# Mutations along a minibinder's interface with a DUF4426 protein

The starting design was a 94-residue minibinder that lay edge to edge with a strand of its target, a DUF4426 domain-containing protein from Alteromonadales. All structures and binding outcomes described here were computed, not measured.

Target sequence: MKYLILLSSLFLTACSSTPSSFNITETMNIIALAEEHAPQGIKGVFKFKIKASGVVRGKVYLNTELDYRDRRSISVSIAPQLVPEFVQQYGEAPDSFFINKKIEVTGQAKRIKILFISNGRATEKYYYQTHVEINALEQIKLIG

Starting design: QRPDARYVEMVPLYSKDADGNEVLVAFRATLVEPDGTREYLKLLYVRPVSEGEVEVDLGELKERLEELGLDIRPEEFEVDADGTIRLYVEPLEQ

In silico complex, binder last:
């Protein structure tokens, strides 16, 4: 079923304050809240299923969608200096270990601006992604 | 131009590929104070999206600015003819 706007007042009253973000509707709610409260975003405890990952100069991105540029995706970013700690804790690098895992993330979901460069030149085009930054090992808990 | 504004200046950095062509590889980000004082912030590497198109993720710059009590203003930036980007910044709100 499409999202039922007629039930929005009921969900504001009856909905849990803890989103169960294993489906797209709950992830999109986190994204919308982060955008509404930009630039600081929202603090919380979030649950994600990780579908894909990437590594850019040592920084690990755990993504809730296969295409990290999908507007419905949240990226959980792990600082490069933490990667050895994750290897020690889990026996494997986080970019491979967390694929298809369910995690609980404590942190701040923020809207991040991404600039487009075309033909070697900066343009005025951009889009937004939603990131949760991990700067401490305990911010991520494996839940399945 | 806003003469009293605090901004980040992102200067494009180029390298050469195997054929000798210039390729954009990064932006050097510097905080510029209203009095003209400059503070190096970070090197922001580009990443490929498709042929001829790359993007730069400002997340690491945002993190660095937050350490300084600043954030990027939501909607305004300028691009100079030489490809230099000017991002206006503001104090973080409580």
């Amino acid at each position: 079923m499409k999202y039922l706007i007629l039930l929005s007042s009921l969900f504001l009253t009856a909905c849990s304050s803890t989103p169960s973000s294993f489906n797209i509707t709950e992830t999109m709610n986190i994204i919308a809240l982060a955008e509404e409260h930009a630039p600081q975003g929202i603090k919380g405890v979030f649950k994600f299923k990780i579908k894909a990952s990437g590594v850019v100069r040592g920084k690990v991105y755990l993504n809730t969608e296969l295409d990290y540029r999908d507007r419905r995706s949240i990226s959980v970013s792990i600082a490069p200096q933490l990667v050895p700690e994750f290897v020690q804790q889990y026996g494997e690098a986080p970019d491979s270990f967390f694929i298809n895992k369910k995690i609980e993330v404590t942190g701040q979901a923020k809207r991040i601006k991404i600039l487009f460069i075309s033909n070697g030149r900066a343009t005025e085009k951009y889009y937004y992604q939603t990131h949760v930054e991990i700067n401490a090992l305990e911010q991520i808990k494996l839940i399945g | 131009q806003r003469p009293d504004a605090r901004y980040v200046e992102m200067v494009p950095l180029y390298s050469k590929d195997a054929d000798g062509n210039e390729v954009l590889v990064a932006f050097r980000a510097t905080l510029v104070e209203p009095d003209g004082t400059r503070e190096y912030l970070k090197l922001l590497y580009v990443r490929p999206v498709s042929e001829g198109e790359v993007e730069v993720d400002l997340g690491e710059l945002k993190e660095r600015l937050e350490e300084l009590g600043l954030d990027i203003r939501p909607e305004e930036f300028e691009v100079d003819a030489d490809g230099t980007i000017r991002l206006y910044v503001e104090p973080l709100e409580q």

Binder Val54, Val56 and Leu58, in and just beyond strand 5, paired through their backbones with target Ile117, Leu115 and Lys113. Binder Glu55 reached target Tyr68, Arg69 and Tyr127. From the binder's first helix, Glu60 and Glu66 formed salt bridges with target Lys59 and Lys110. Each candidate was built on and compared with the working design, meaning the best one up to that point.

## The binder's sheet and its flanks

Combining Y45I, E55D and E60N made the design far less likely to bind, by the model. Binder Tyr45 had rested against target Arg57, while Glu55 and Glu60 had paired with target Arg69 and Lys59. The candidate could not be placed reliably on the target, so its new contacts were unknown. Shortening one acid and neutralizing another may have cost those pairings, but no single mutation could be blamed.

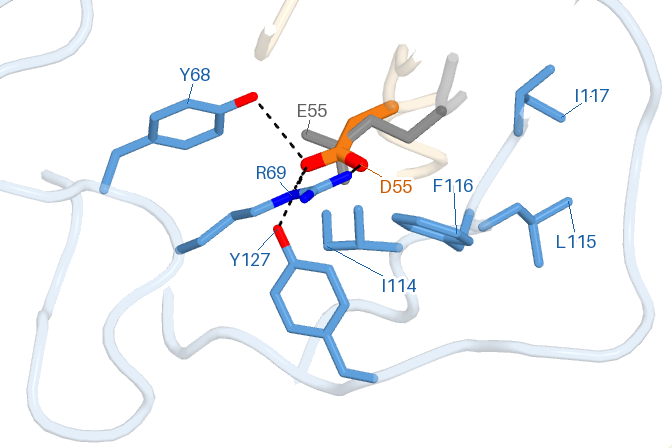
E55D is shown near target Tyr68, Arg69 and Tyr127, with the old side chain gray, the new one orange and target residues blue. Only one of the repeated predictions is pictured each time, with dashes for its possible hydrogen bonds; the text goes by what most predictions agree on, which may be fewer bonds.

L24D, in strand 2, was predicted to diminish binding. The leucine had leaned on target Ile117, whereas the aspartate lay against target Gly120, and binder Val56 shifted its packing from target Leu115 to Ile117. A carboxylate is costly to strip of water, and it probably suited this nonpolar surface poorly.

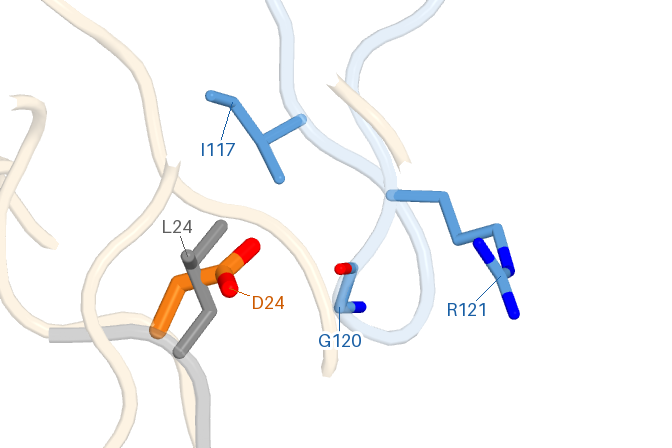
L24D is shown with target Ile117, Gly120 and Arg121.

## Helix 1 and the target's lysines

With E60Q, the model made binding less likely. The binder's glutamate had formed a salt bridge with target Lys59, but glutamine only grazed that lysine and target Tyr61. Since the two side chains are nearly the same size, the lost charge was the likeliest cause.

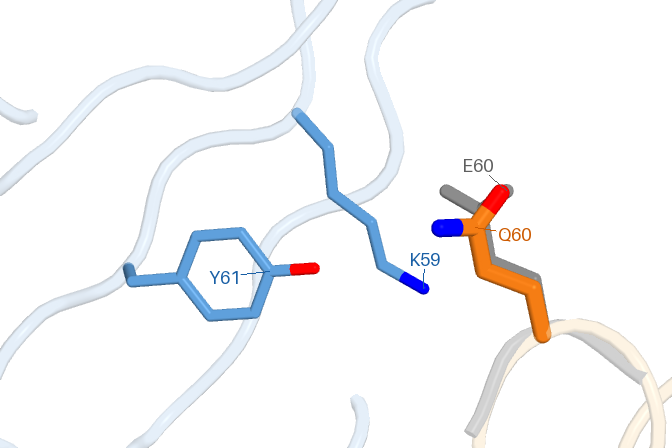
E60Q is shown beside target Lys59 and Tyr61.

The mutation K62Q was predicted to boost binding. Binder Lys62 had hydrogen-bonded to the backbone of target Pro39 and lain against target Lys110 and Ile112. Glutamine kept the Ile112 contact and bonded instead to the backbone of target Arg111 and Lys113, on the strand the binder already paired with. Elsewhere, binder Val56 gained contact with target Ile117, and binder Leu92 with target Pro39. An amide can both donate and accept hydrogen bonds, which plausibly suited this stretch of backbone, and removing a positive charge beside Lys110 may also have helped. This candidate became the working design.

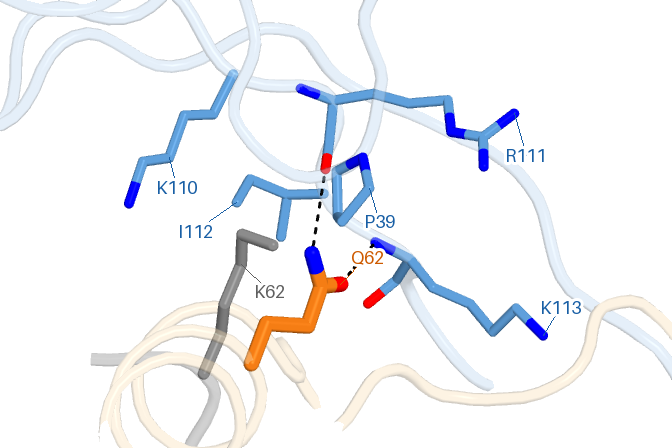
K62Q is shown with target Pro39 and the stretch from Lys110 to Lys113.

E60Y left the new working design less likely to bind, by the model, and was dropped. The tyrosine lay against target Lys59 and hydrogen-bonded to it, replacing the salt bridge. As with glutamine, a neutral side chain appeared unable to stand in for the acid.

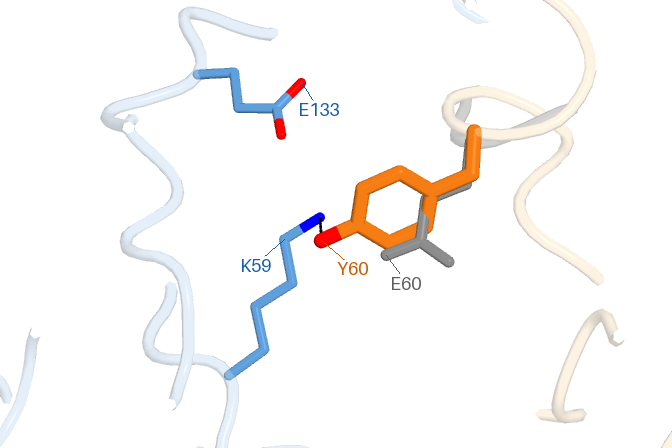
E60Y is shown with target Lys59 and Glu133.

## Strand 5 and the loop after strand 6

Together, E53I, V54D and V56I left predicted binding about the same. Binder Ile53 packed against target Ile117, which the glutamate had only brushed, while Asp54 lost the valine's backbone pairing with that residue. Binder Ile56 stayed paired with target Leu115 and spread over Leu115, Ile117 and Ala122. The binder shifted on the target, and its Met10, Leu24 and Phe27 lost their hold on target Leu115 or Ile117. Gains and losses may have cancelled, and the mutations were not kept.

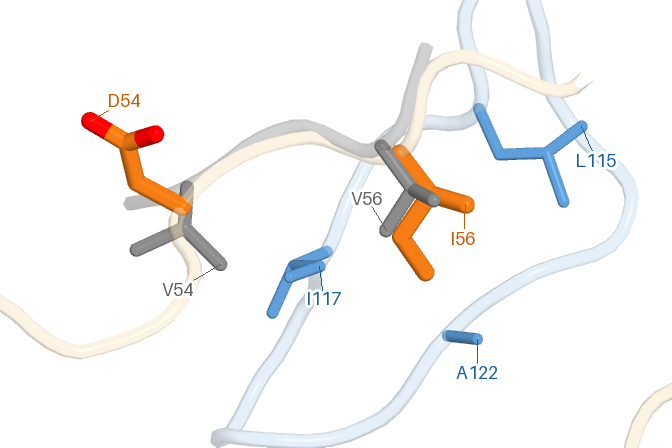
V56I and V54D are shown against target Leu115, Ile117 and Ala122.

E75Q made no appreciable difference to predicted binding and was also left out. This loop glutamate had been at the very edge of contact with target Lys113 and Tyr126, and glutamine merely skimmed Tyr126. The charge apparently contributed little here.

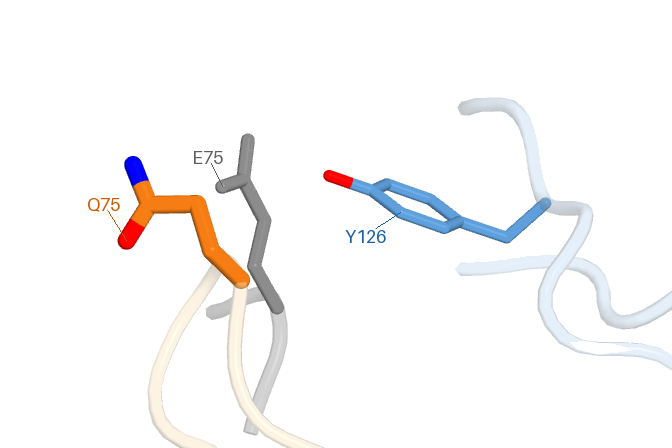
E75Q is shown near target Tyr126.

A candidate carrying S15E, V54R and P74S was far more likely to bind, by the model. Binder position 15 made no lasting target contact before or after, and Arg54 preserved the valine's backbone pairing and packing with target Ile117. Binder Ser74 made a backbone hydrogen bond to target Lys113, which the proline had scarcely reached in the working design. Binder Glu53 also gained a salt bridge with target Arg69, and the backbone of binder Asp80 bonded to target Arg121, although some contacts disappeared, including the pairing of binder Gly52 with target Asn119. Replacing proline may have let the loop settle, but the credit could not be assigned to one mutation. All three entered the working design.

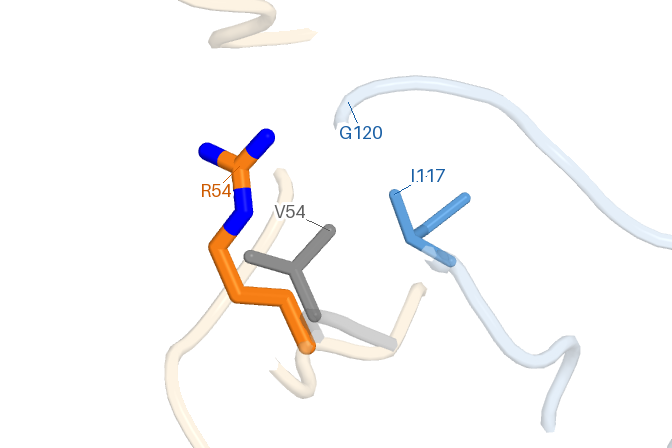
V54R is shown with target Ile117 and Gly120.

R54T, Q62D and F77Y in combination were predicted to diminish binding sharply. Binder Thr54 kept the backbone pairing with target Ile117 but lost the packing. Asp62 traded the glutamine's bonds to the target backbone for a salt bridge with target Lys110. Binder Phe77 had rested on target Leu115, Glu124 and Tyr126; tyrosine retained the Leu115 packing and bonded to the backbone of target Thr123 and Glu124. The new polar contacts seemingly did not repay the losses, though this candidate alone could not show which loss mattered.

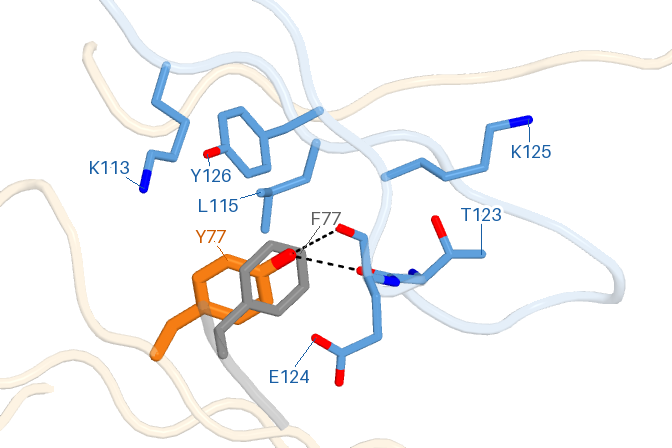
F77Y is shown with target Leu115, Thr123, Glu124 and Tyr126.

## The junction of strand 5 and helix 1

D57V alone made binding far less likely in the model. Binder Asp57 had lain against target Ile114, and the valine variant yielded no dependable bound arrangement. Valine would ordinarily suit both a strand and an isoleucine neighbour, so the known contact did not explain the result.

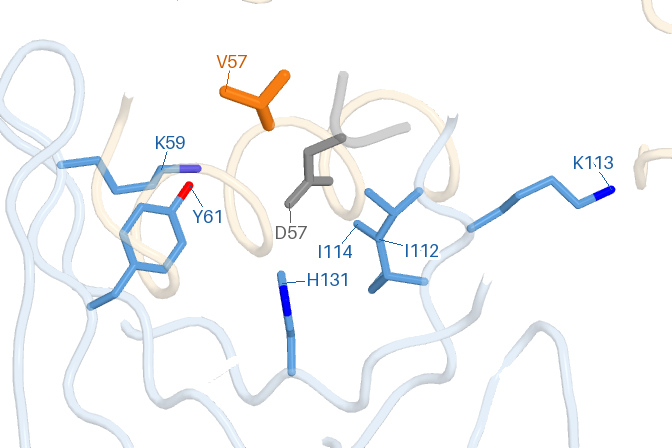
D57V is laid onto the earlier design's pose, near target Lys59, Tyr61, Ile114 and His131.

For L58M, E60I and E66P, the model predicted greatly diminished binding. Binder Met58 reproduced the leucine's backbone pairing with target Lys113 and its packing against Lys113 and Leu115. Ile60 and Pro66, however, had no steady partner, so the salt bridges to target Lys59 and Lys110 were gone. Binder Phe77 also came off target Leu115. The lost charges were a plausible cause, and proline may additionally have disturbed the helix.

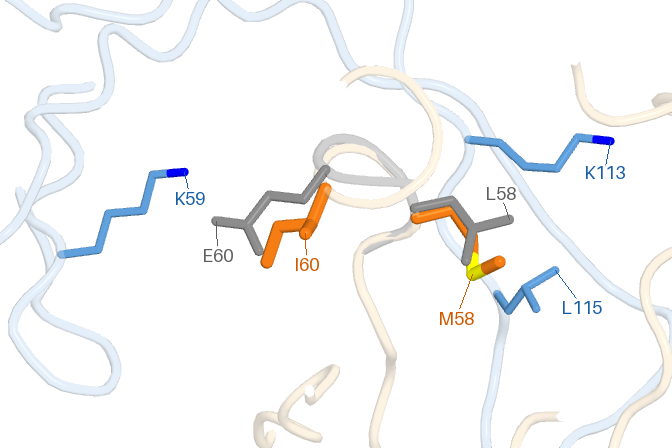
L58M and E60I are shown with target Lys59, Lys113 and Leu115.

## The binder's amino terminus

P3R left the design about as likely to bind as before, by the model, and was not adopted. Neither proline nor arginine engaged the target consistently from this loop, which fitted the lack of effect.

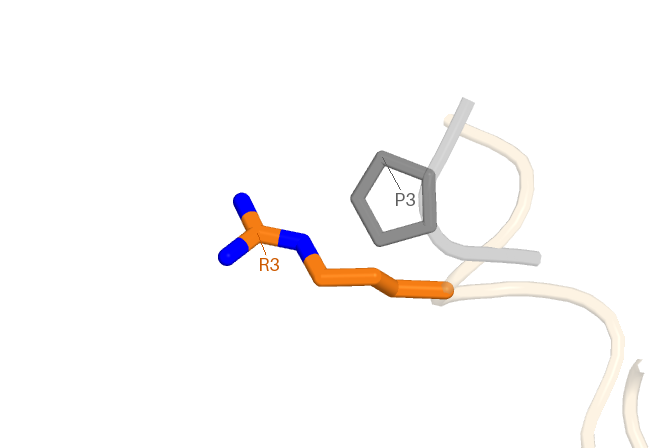
P3R is shown with no target residue close enough to be drawn.

## Polar side chains along the paired strands

The set R54K, E55K and V79I was predicted to diminish binding greatly. Binder Lys54 met target Ile117 as arginine had, and Ile79 extended the valine's contact with target Ala122 to Thr123 and Glu124. Binder Lys55 still touched target Ile114 and bonded to Tyr127, but lost the glutamate's hydrogen bond to target Tyr68 and salt bridge with Arg69. Reversing the charge beside an arginine was the most natural suspect, although it was not tested alone.

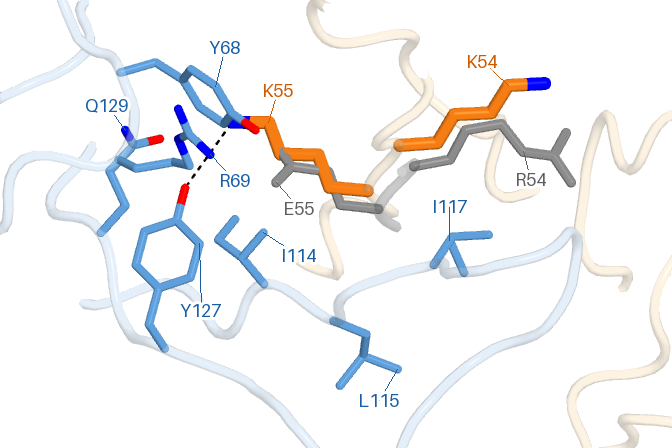
E55K and R54K are shown with target Tyr68, Arg69, Ile117 and Tyr127.

On its own, Q62D made the design far less likely to bind, by the model. Aspartate again paired with target Lys110, giving up the glutamine's bonds to the backbone of target Arg111 and Lys113 and its packing on Ile112. Binder Glu66 meanwhile lost its own bridge to Lys110. The shorter side chain, unable to donate hydrogen bonds, seemed to abandon the target strand and compete for a lysine that was already served. This mutation could have been enough to account for the earlier loss alongside R54T and F77Y.

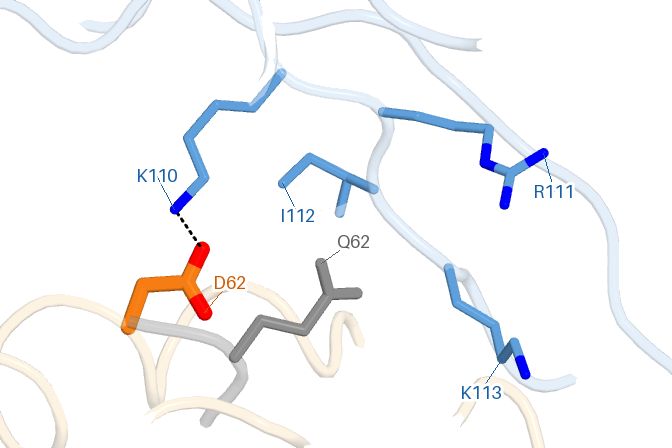
Q62D is shown with target Lys110, Arg111, Ile112 and Lys113.

R54S was predicted to boost binding and was carried into the working design. Like arginine, serine paired with the backbone of target Ile117 and packed against that residue. The differences lay elsewhere: binder Gly52 regained its pairing with target Asn119, binder Met10 returned to target Leu115, and binder Glu53 exchanged its bridge with target Arg69 for a hydrogen bond to target Ser118. The bond from binder Asp80 to target Arg121 was lost. Serine may have let this end of the strand seat more comfortably, though its own contacts did not explain the gain.

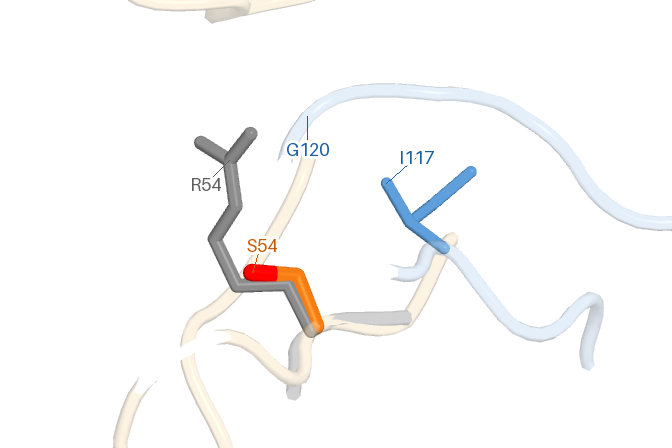
R54S is shown beside target Ile117 and Gly120.

With Y45R, E55Q and E66Q, modelled binding became far less likely. Binder Arg45 touched target Arg57 as tyrosine had, but brought like charges together. Gln55 kept contact with target Ile114 and Tyr127 and added Phe116, while losing Tyr68 and Arg69. Gln66 replaced the salt bridge to target Lys110 with hydrogen bonds to that lysine and the backbone of target Pro39. Each mutation made the binder more positive opposite a basic residue, which probably hurt, although their shares could not be separated.

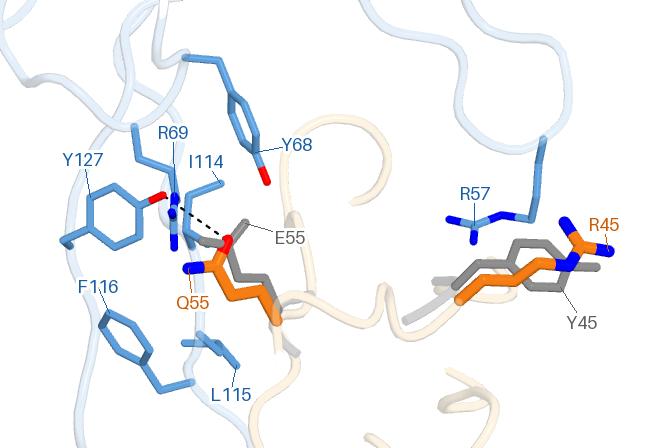
E55Q and Y45R are shown with target Arg57, Tyr68, Arg69 and Tyr127.

## The whole interface

The best design overall was the candidate that introduced R54S. It differed from the start by S15E, V54S, K62Q and P74S, was far more likely to bind by the model, and had a confidently predicted interface.

Final design: QRPDARYVEMVPLYEKDADGNEVLVAFRATLVEPDGTREYLKLLYVRPVSEGESEVDLGELQERLEELGLDIRSEEFEVDADGTIRLYVEPLEQ

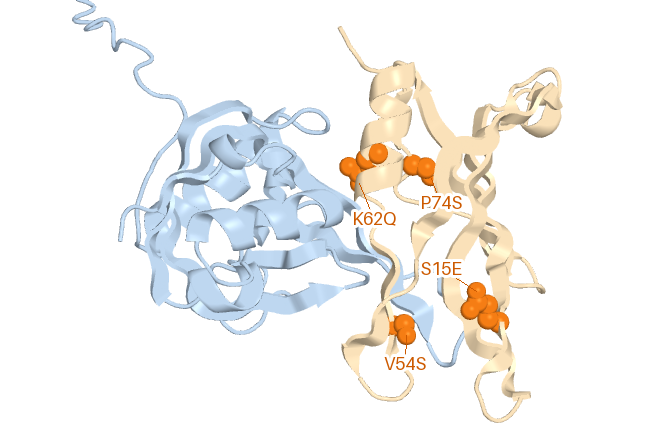
The final complex is shown with the target pale blue, the binder pale orange and the side chains that differ from the start as orange spheres.

The predictions favored a binder that paired its backbone, from Gly52 to Leu58, with the target's edge from Asn119 to Lys113. Nonpolar binder residues, including Met10, Phe27, Val56, Leu58 and Phe77, covered target Leu115 and Ile117. Single mutations supported glutamate at binder position 60 facing target Lys59, glutamine at 62 to bond with the target backbone, serine over arginine at 54, and aspartate over valine at 57. Evidence for serine at 74, and for glutamates at 55 and 66 facing target Arg69 and Lys110, came from combined mutations and was less certain.

The predictions disfavored aspartate at binder positions 24 and 62 and neutral replacements at 60. Within combinations, they also disfavored proline in helix 1 and positive charges at 45 or 55, opposite the target's arginines. Overall, the modelled preference was for an intact strand pairing, backed by nonpolar packing and flanked by acids placed to meet particular lysines and arginines.